# Exploring a minibinder against ribosomal protein bL28

The starting design is a 66-residue minibinder that lays three strands against large ribosomal subunit protein bL28, while its helix reaches a long target loop. All structures and binding effects here come from computational prediction, not laboratory measurement.

Target sequence: MSKICQITGKKAMIGNNVSHSKRRTKRTFDLNLFNKKFYYVEQDCWISLSLCANGLRIINKKGLDAALNDAVAKGFCDWKSIKVIG

Starting binder: SPEFVLIEVENMKMFDMIMDVIDIIINSGKYENVDVYIEELPPDEEEEDEEDRKFVILLILRPKPQ

Here is the predicted structure of the unmutated complex.
Amino acid sequence: MSKICQITGKKAMIGNNVSHSKRRTKRTFDLNLFNKKFYYVEQDCWISLSLCANGLRIINKKGLDAALNDAVAKGFCDWKSIKVIG
Amino acid sequence: SPEFVLIEVENMKMFDMIMDVIDIIINSGKYENVDVYIEELPPDEEEEDEEDRKFVILLILRPKPQ
Repeated sequence: MSKICQITGKKAMIGNNVSHSKRRTKRTFDLNLFNKKFYYVEQDCWISLSLCANGLRIINKKGLDAALNDAVAKGFCDWKSIKVIG
Repeated sequence: SPEFVLIEVENMKMFDMIMDVIDIIINSGKYENVDVYIEELPPDEEEEDEEDRKFVILLILRPKPQ
């Protein structure tokens, strides 16, 4: 089962490479996805996206419409696959 | 209603400091749940020092119901 960030195309992965070997307890942090709701002005609707943290960062920097258009063009998500909430 | 706190981290020293702050937040007892998402970013320029590793950290904070 693979889930991906709809903005960046990154898969939900375990054991991705952030480690700090000098800490008492070695911790690895999984690249996990979360859901966030957005008002999509261009379509007059609320949508829910599955994102990694960097995906949210990109949306915050470029705006939702620009980020989505880029992601669709790169094949990371499909307009029909986006969950519309209302 | 959860709070989303996005933190851009510029280097390993800042990363270590932010991780210590997150431990304090988790241990404070003020939140029902604290989810932490961490992602390493590519460097801004070629050939950066190991110390100059960059990250984004997202906290999703769910306050206790009160």

Binder residues Phe4, Tyr37, Leu58 and Ile60 gather around the target's Phe34. The binder's Glu8 and Glu39 form salt bridges with target Arg57 and Lys10, respectively. Each candidate is built from and compared with the baseline, the best design so far. Substitutions always refer to the binder.

## Asp23 to Phe, Ile38 to Val, Glu40 to Tyr, Phe55 to Tyr

What happens when lightly engaged positions change? Phe55 rests against target Val18, while the other three only graze the target.

Result: The candidate ranks lower. It has no reliably predicted placement, so contacts cannot reveal which substitution is responsible.

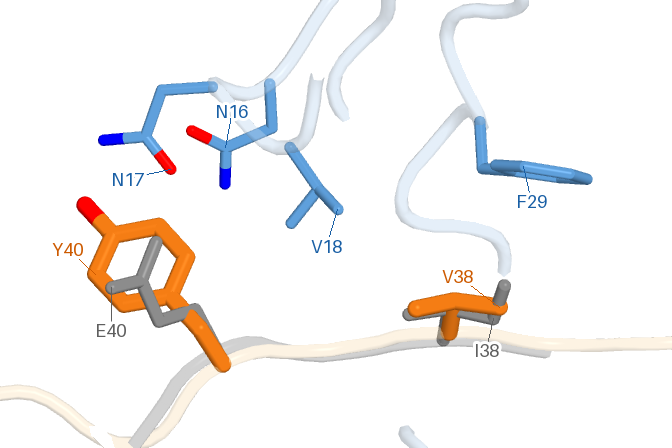
Ile38 to Val and Glu40 to Tyr on the baseline pose near target Val18 and Phe29, with old side chains gray, new ones orange and target residues blue. The close-ups each come from a single predicted structure, whose polar contacts are dashed; the discussion ignores those that don't recur across predictions.

## Phe4 to Tyr

Phe4, on the first strand, contacts target Phe34 and Lys36. Does adding a hydroxyl matter?

Result: The ranking is essentially unchanged, and the baseline stays. Tyr4 keeps the contact with target Lys36 but not Phe34, suggesting that either ring is acceptable.

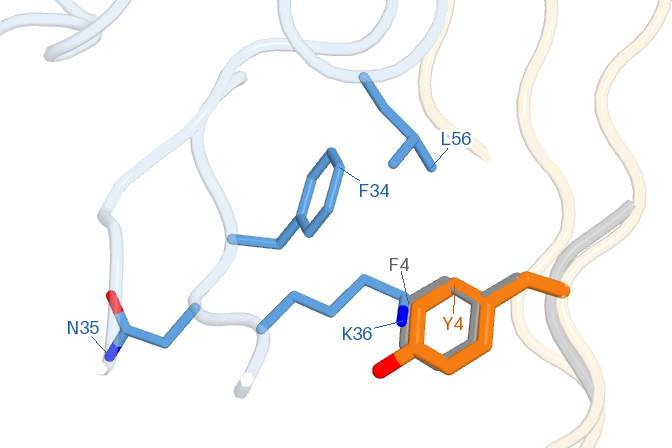
Phe4 to Tyr near target Phe34 and Lys36, with the old binder overlaid on the new pose.

## Leu6 to Asp, Glu39 to Gln, Val56 to Leu, Leu58 to Phe

Leu6, Val56 and Leu58 together cover Ala53, Leu56 and Arg57 on the target's helix, while Glu39 pairs with target Lys10. How does this face respond to different sizes and charges?

Result: This is a poorer predicted binder, with an uncertain pose. Neutralizing Glu39 or crowding the helix could each contribute.

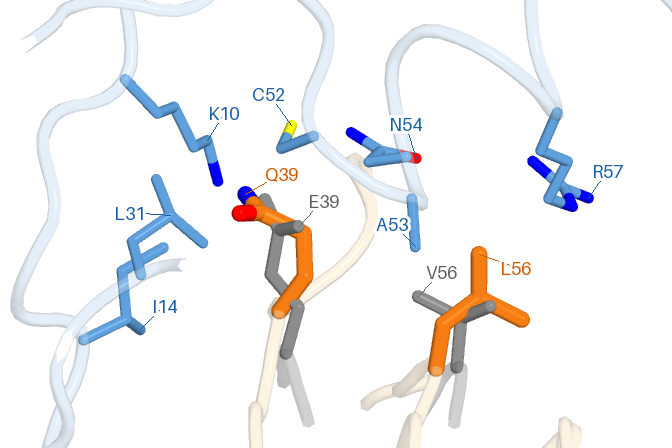
Glu39 to Gln and Val56 to Leu, with target Lys10, Ala53 and Arg57.

## Leu6 to Tyr, Ile38 to Val, Glu39 to Gln, Leu41 to Ser

Both leucines touch target Arg57, Ile38 brushes the target's loop, and Glu39 hydrogen-bonds to the backbone of target Ala53 and Asn54. What does this combination do?

Result: It ranks lower, and no dependable pose emerges. Glutamine can hydrogen-bond but cannot form a salt bridge, which is one possible cost among several.

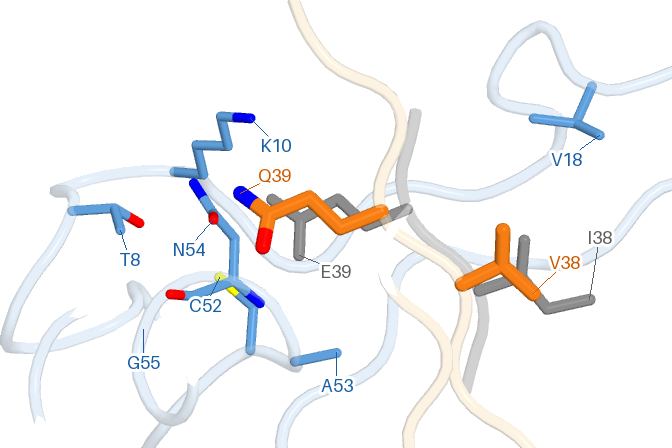
Glu39 to Gln and Ile38 to Val on the baseline pose, near target Lys10, Val18 and Asn54.

## Phe4 to Val, Glu8 to Asp, Glu39 to Ile, Ile60 to Val

Phe4 and Ile60 lean on target Phe34, and both glutamates make salt bridges. How do three shorter side chains and a nonpolar position 39 fare?

Result: They make a poorer predicted binder that cannot be placed with confidence. Isoleucine lacks glutamate's polar chemistry, and the valines may cover less of target Phe34.

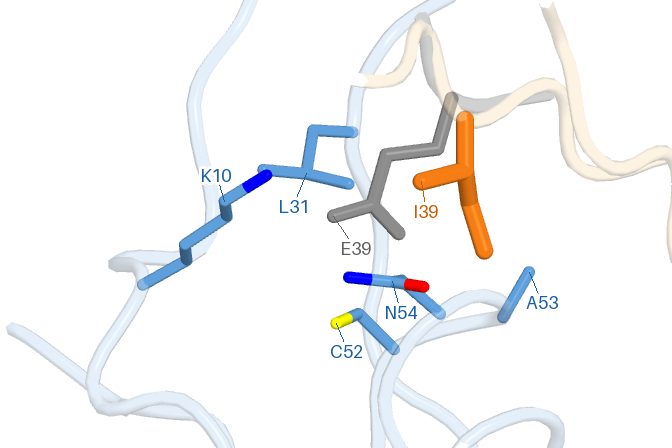
Glu39 to Ile on the baseline pose, beside target Lys10, Cys52 and Asn54.

## Leu41 to Phe, Arg53 to Lys, Leu58 to Pro

Leu41 meets target Asn54 and Arg57, Arg53 skims target Val18, and Leu58 sits against target Phe34 and Leu56. What follows from replacing all three?

Result: The candidate ranks lower, with its placement unresolved. Proline lacks a backbone amide hydrogen and may disrupt the third strand, although its effect is not isolated.

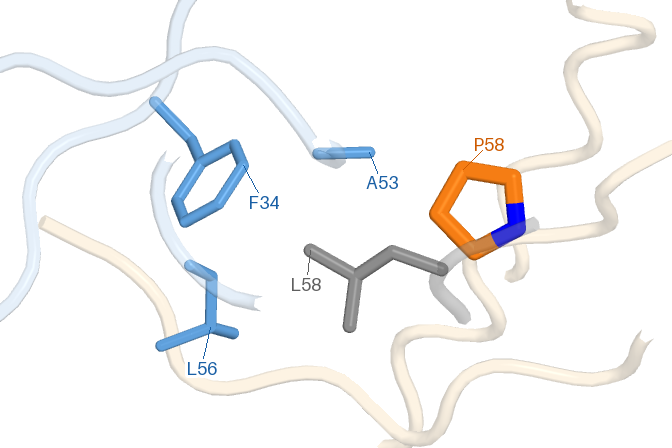
Leu58 to Pro on the baseline pose, facing target Phe34, Ala53 and Leu56.

## Phe4 to Ile, Asp16 to Leu, Leu58 to Lys

Phe4 and Leu58 share target Phe34, while Asp16 hydrogen-bonds to target His20. Can charged and nonpolar groups be redistributed?

Result: Predicted binding is poorer, and the pose is unreliable. One plausible cause is the cost of burying lysine's charge in a hydrophobic patch.

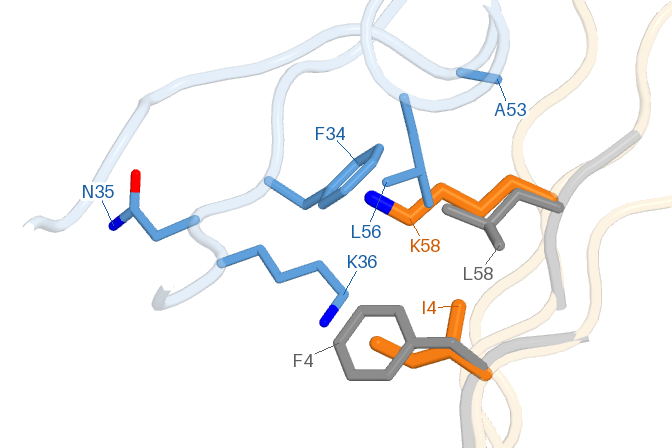
Leu58 to Lys and Phe4 to Ile on the baseline pose, near target Phe34, Lys36 and Leu56.

## Tyr37 to Phe

Tyr37, on the second strand, lies against target Asn32 and Phe34. What does removing its hydroxyl do?

Result: The candidate ranks higher and becomes the baseline. Phe37 touches the same residues, so the contacts alone do not explain the gain. A less polar ring may be easier to bury here.

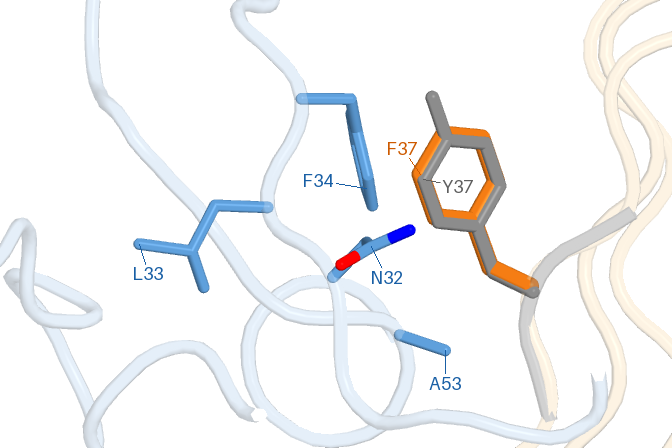
Tyr37 to Phe beside target Asn32 and Phe34.

## Glu39 to Thr

In this baseline, Glu39 pairs with target Lys10 and hydrogen-bonds to the backbone of target Asn54. Can a small polar residue stand in?

Result: This is a far poorer predicted binder, without a trustworthy pose. Threonine probably lacks both the reach and the charge required, and losing Glu39 may also have hurt the earlier combinations.

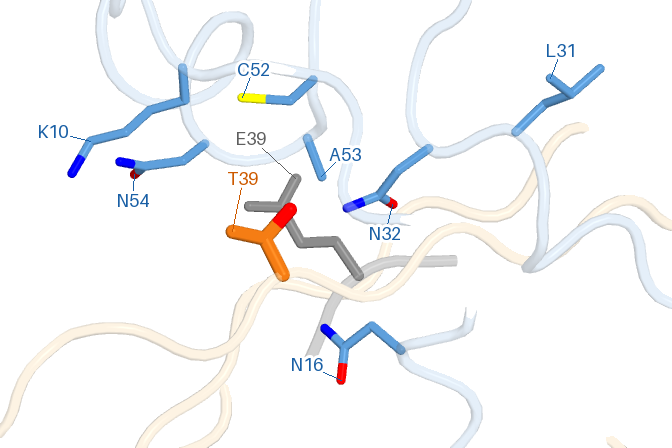
Glu39 to Thr with target Lys10, Cys52 and Asn54.

## Glu8 to Trp, Ile26 to Lys, Arg53 to Ala, Leu58 to Gly

Glu8 pairs with target Arg57, and Leu58 contacts target Phe34 and Leu56. The other two have no stable partners. How is this set received?

Result: It ranks far lower, and its docking is uncertain. Tryptophan removes a charge and glycine removes a hydrophobic side chain, either of which could matter.

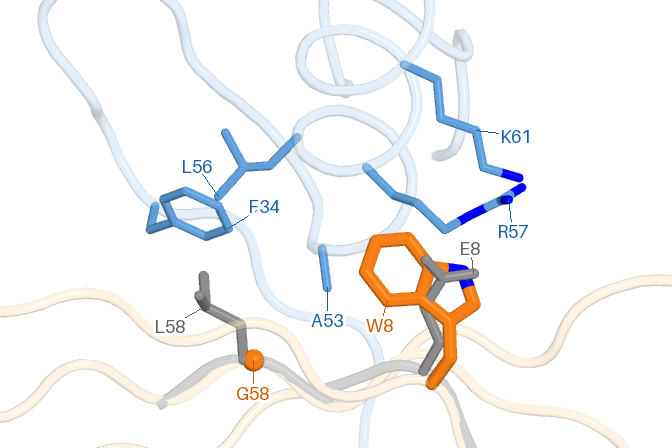
Leu58 to Gly and Glu8 to Trp on the baseline pose, near target Phe34, Leu56 and Arg57.

## Phe4 to Tyr, Glu8 to Asp, Lys13 to Arg, Glu45 to Asp

What do four conservative substitutions add up to? Phe4 touches target Phe34 and Lys36, and Glu8 engages target Arg57, while Lys13 and Glu45 make no lasting contact.

Result: The candidate is a better predicted binder, and all four carry forward. Tyr4 meets target Lys36 and Leu56, and Asp8 preserves the salt bridge. The pose shifts, with binder Asp16 now pairing with target Arg27 and binder Arg53 hydrogen-bonding to that residue's backbone. These new links may explain the gain, though no single substitution can be credited.

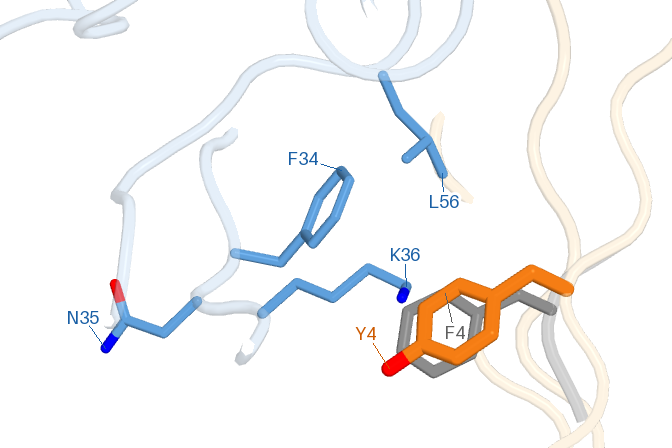
Phe4 to Tyr with target Phe34, Lys36 and Leu56.

## Phe15 to Asp, Asp16 to Asn, Arg53 to Glu, Ile60 to Val

Phe15 rests on target Phe29, Asp16 and Arg53 hold target Arg27, and Ile60 touches target Phe34. What happens with altered charges and a shorter position 60?

Result: The design ranks lower. The binder shifts, and none of the new residues keeps a steady contact. A looser hold on the target's loop is a likely contributor.

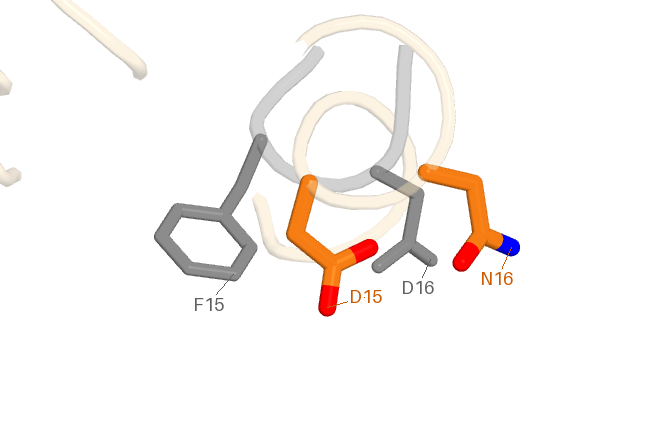
Phe15 to Asp and Asp16 to Asn, with the old binder overlaid on the new pose.

## Phe37 to Val

Phe37 contacts target Asn32 and Phe34. Does a smaller hydrophobic residue serve?

Result: Valine gives a poorer predicted binder. It retains target Asn32 but loses Phe34, and the shifted binder sheds contacts with target Arg27 and Phe29. The ring's reach may help set the binder's orientation.

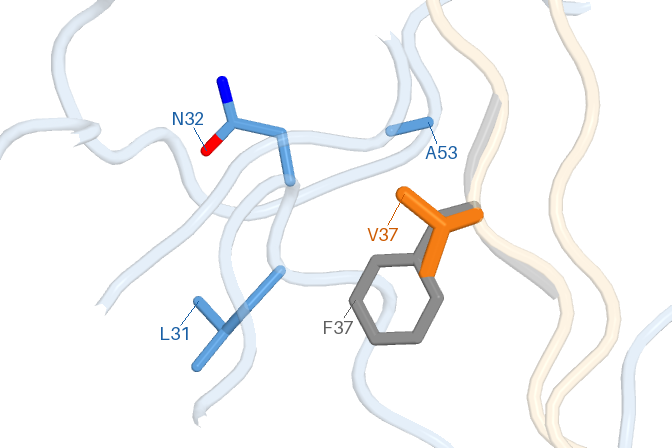
Phe37 to Val near target Leu31, Asn32 and Ala53, with the old binder overlaid on the new pose.

## Ile24 to Glu, Ile26 to Lys, Glu48 to Asp

The two helix isoleucines and the loop residue Glu48 have no consistent target contact. Does changing them register?

Result: The candidate ranks far higher and becomes the baseline. Asp48 gains a salt bridge to the target's Lys26. The binder's Glu24 and Lys26 make no steady contact, but may suit a water-facing surface better than isoleucine. The three effects cannot be separated.

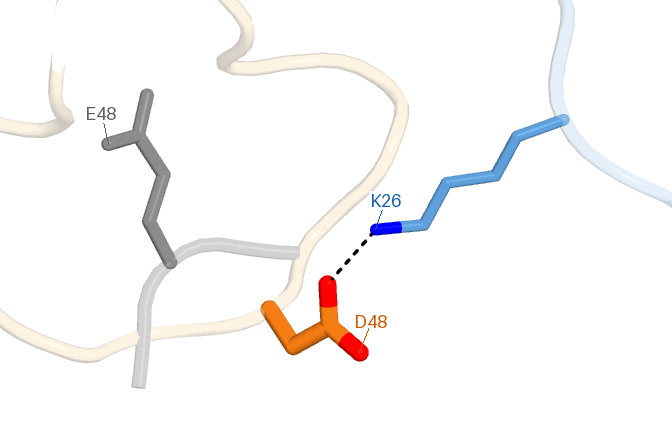
Glu48 to Asp with target Lys26.

## Tyr4 to Phe, Val5 to Ile, Lys26 to Ile, Phe37 to Met

Tyr4 contacts target Lys36 and Leu56, and Phe37 contacts target Asn32 and Phe34. Binder Val5 and Lys26 have no regular partners. How does a more hydrophobic version fare?

Result: It is a far poorer predicted binder. Phe4 adds target Phe34 and Met37 keeps both neighbors, but the pose moves. Both links to target Arg27 disappear, as does binder Phe55's contact with target Phe29, which may account for the drop.

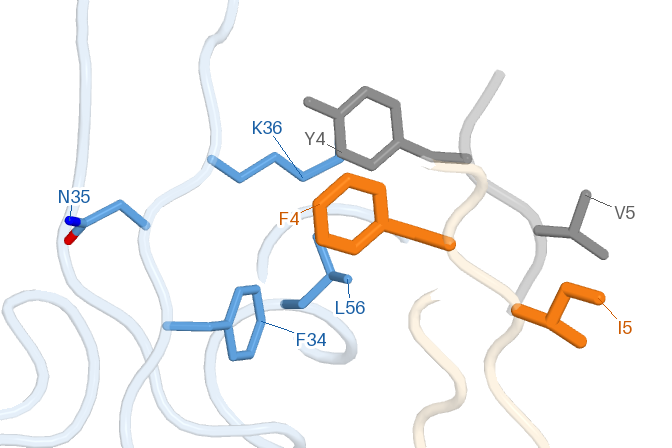
Tyr4 to Phe and Val5 to Ile, with target Phe34, Lys36 and Leu56.

## Arg53 to Tyr

From a binder loop, Arg53 hydrogen-bonds to the backbone of target Arg27. Can tyrosine take over?

Result: The candidate ranks far lower. Tyr53 finds no stable contact, suggesting that arginine's long, flexible hydrogen-bond donor suits this spot better than a rigid ring.

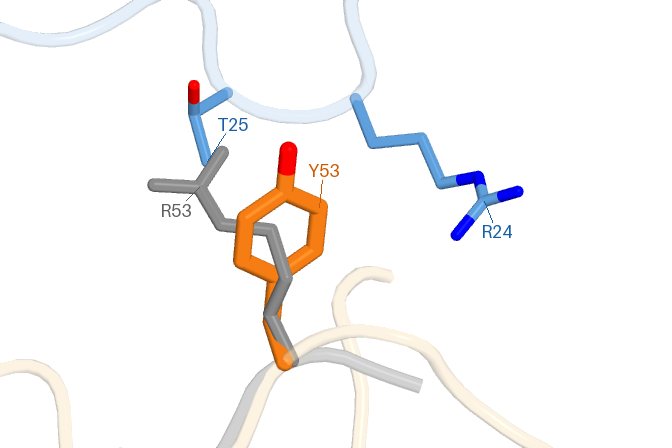
Arg53 to Tyr near target Arg24 and Thr25, with the old binder overlaid on the new pose.

## Val56 to Asn

Val56, on the third strand, nestles against target Ala53 and Arg57. What does a polar residue of similar size do?

Result: Predicted binding is far poorer, with no well-defined placement. Asparagine probably fits this nonpolar contact badly, and it also favors strands less than valine does.

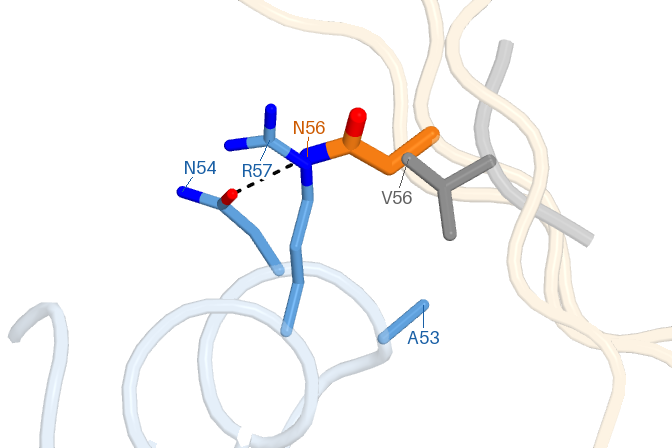
Val56 to Asn with target Ala53, Asn54 and Arg57.

## The final design

The best design combines Tyr37 to Phe, Phe4 to Tyr, Glu8 to Asp, Lys13 to Arg, Glu45 to Asp, Ile24 to Glu, Ile26 to Lys and Glu48 to Asp. It ranks far higher than the start, and its interface is confidently predicted.

Final binder: SPEYVLIDVENMRMFDMIMDVIDEIKNSGKYENVDVFIEELPPDDEEDDEEDRKFVILLILRPKPQ

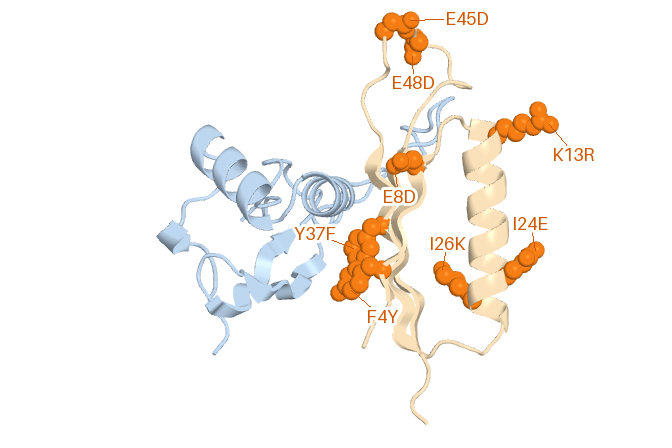
The final complex, with the target pale blue, the binder pale orange and side chains that differ from the start as orange spheres.

## What this target wants from a binder

The predictions favor a hydrophobic strand face over target Phe34, Ala53 and Leu56. On the binder, phenylalanine beats tyrosine and valine at position 37, valine far outperforms asparagine at 56, and position 4 accepts phenylalanine or tyrosine. Leu6, Leu58 and Ile60 complete the face, though they change only in combinations.

Around that core, the predictions favor acidic side chains facing the target's positive charges. Binder Glu39, paired with target Lys10, has the clearest support, while binder Asp8, Asp16 and Asp48 meet target Arg57, Arg27 and Lys26, respectively. The target's loop is also held by binder Arg53 at the backbone of Arg27, and by binder Phe15, Ile38 and Phe55 around target Phe29.

The modelled outcomes argue against removing the acid at binder position 39, placing a polar residue at 56, or trading Arg53 for a ring. More tentatively, they discourage proline, glycine or lysine at 58 and a return to isoleucine at 24 and 26.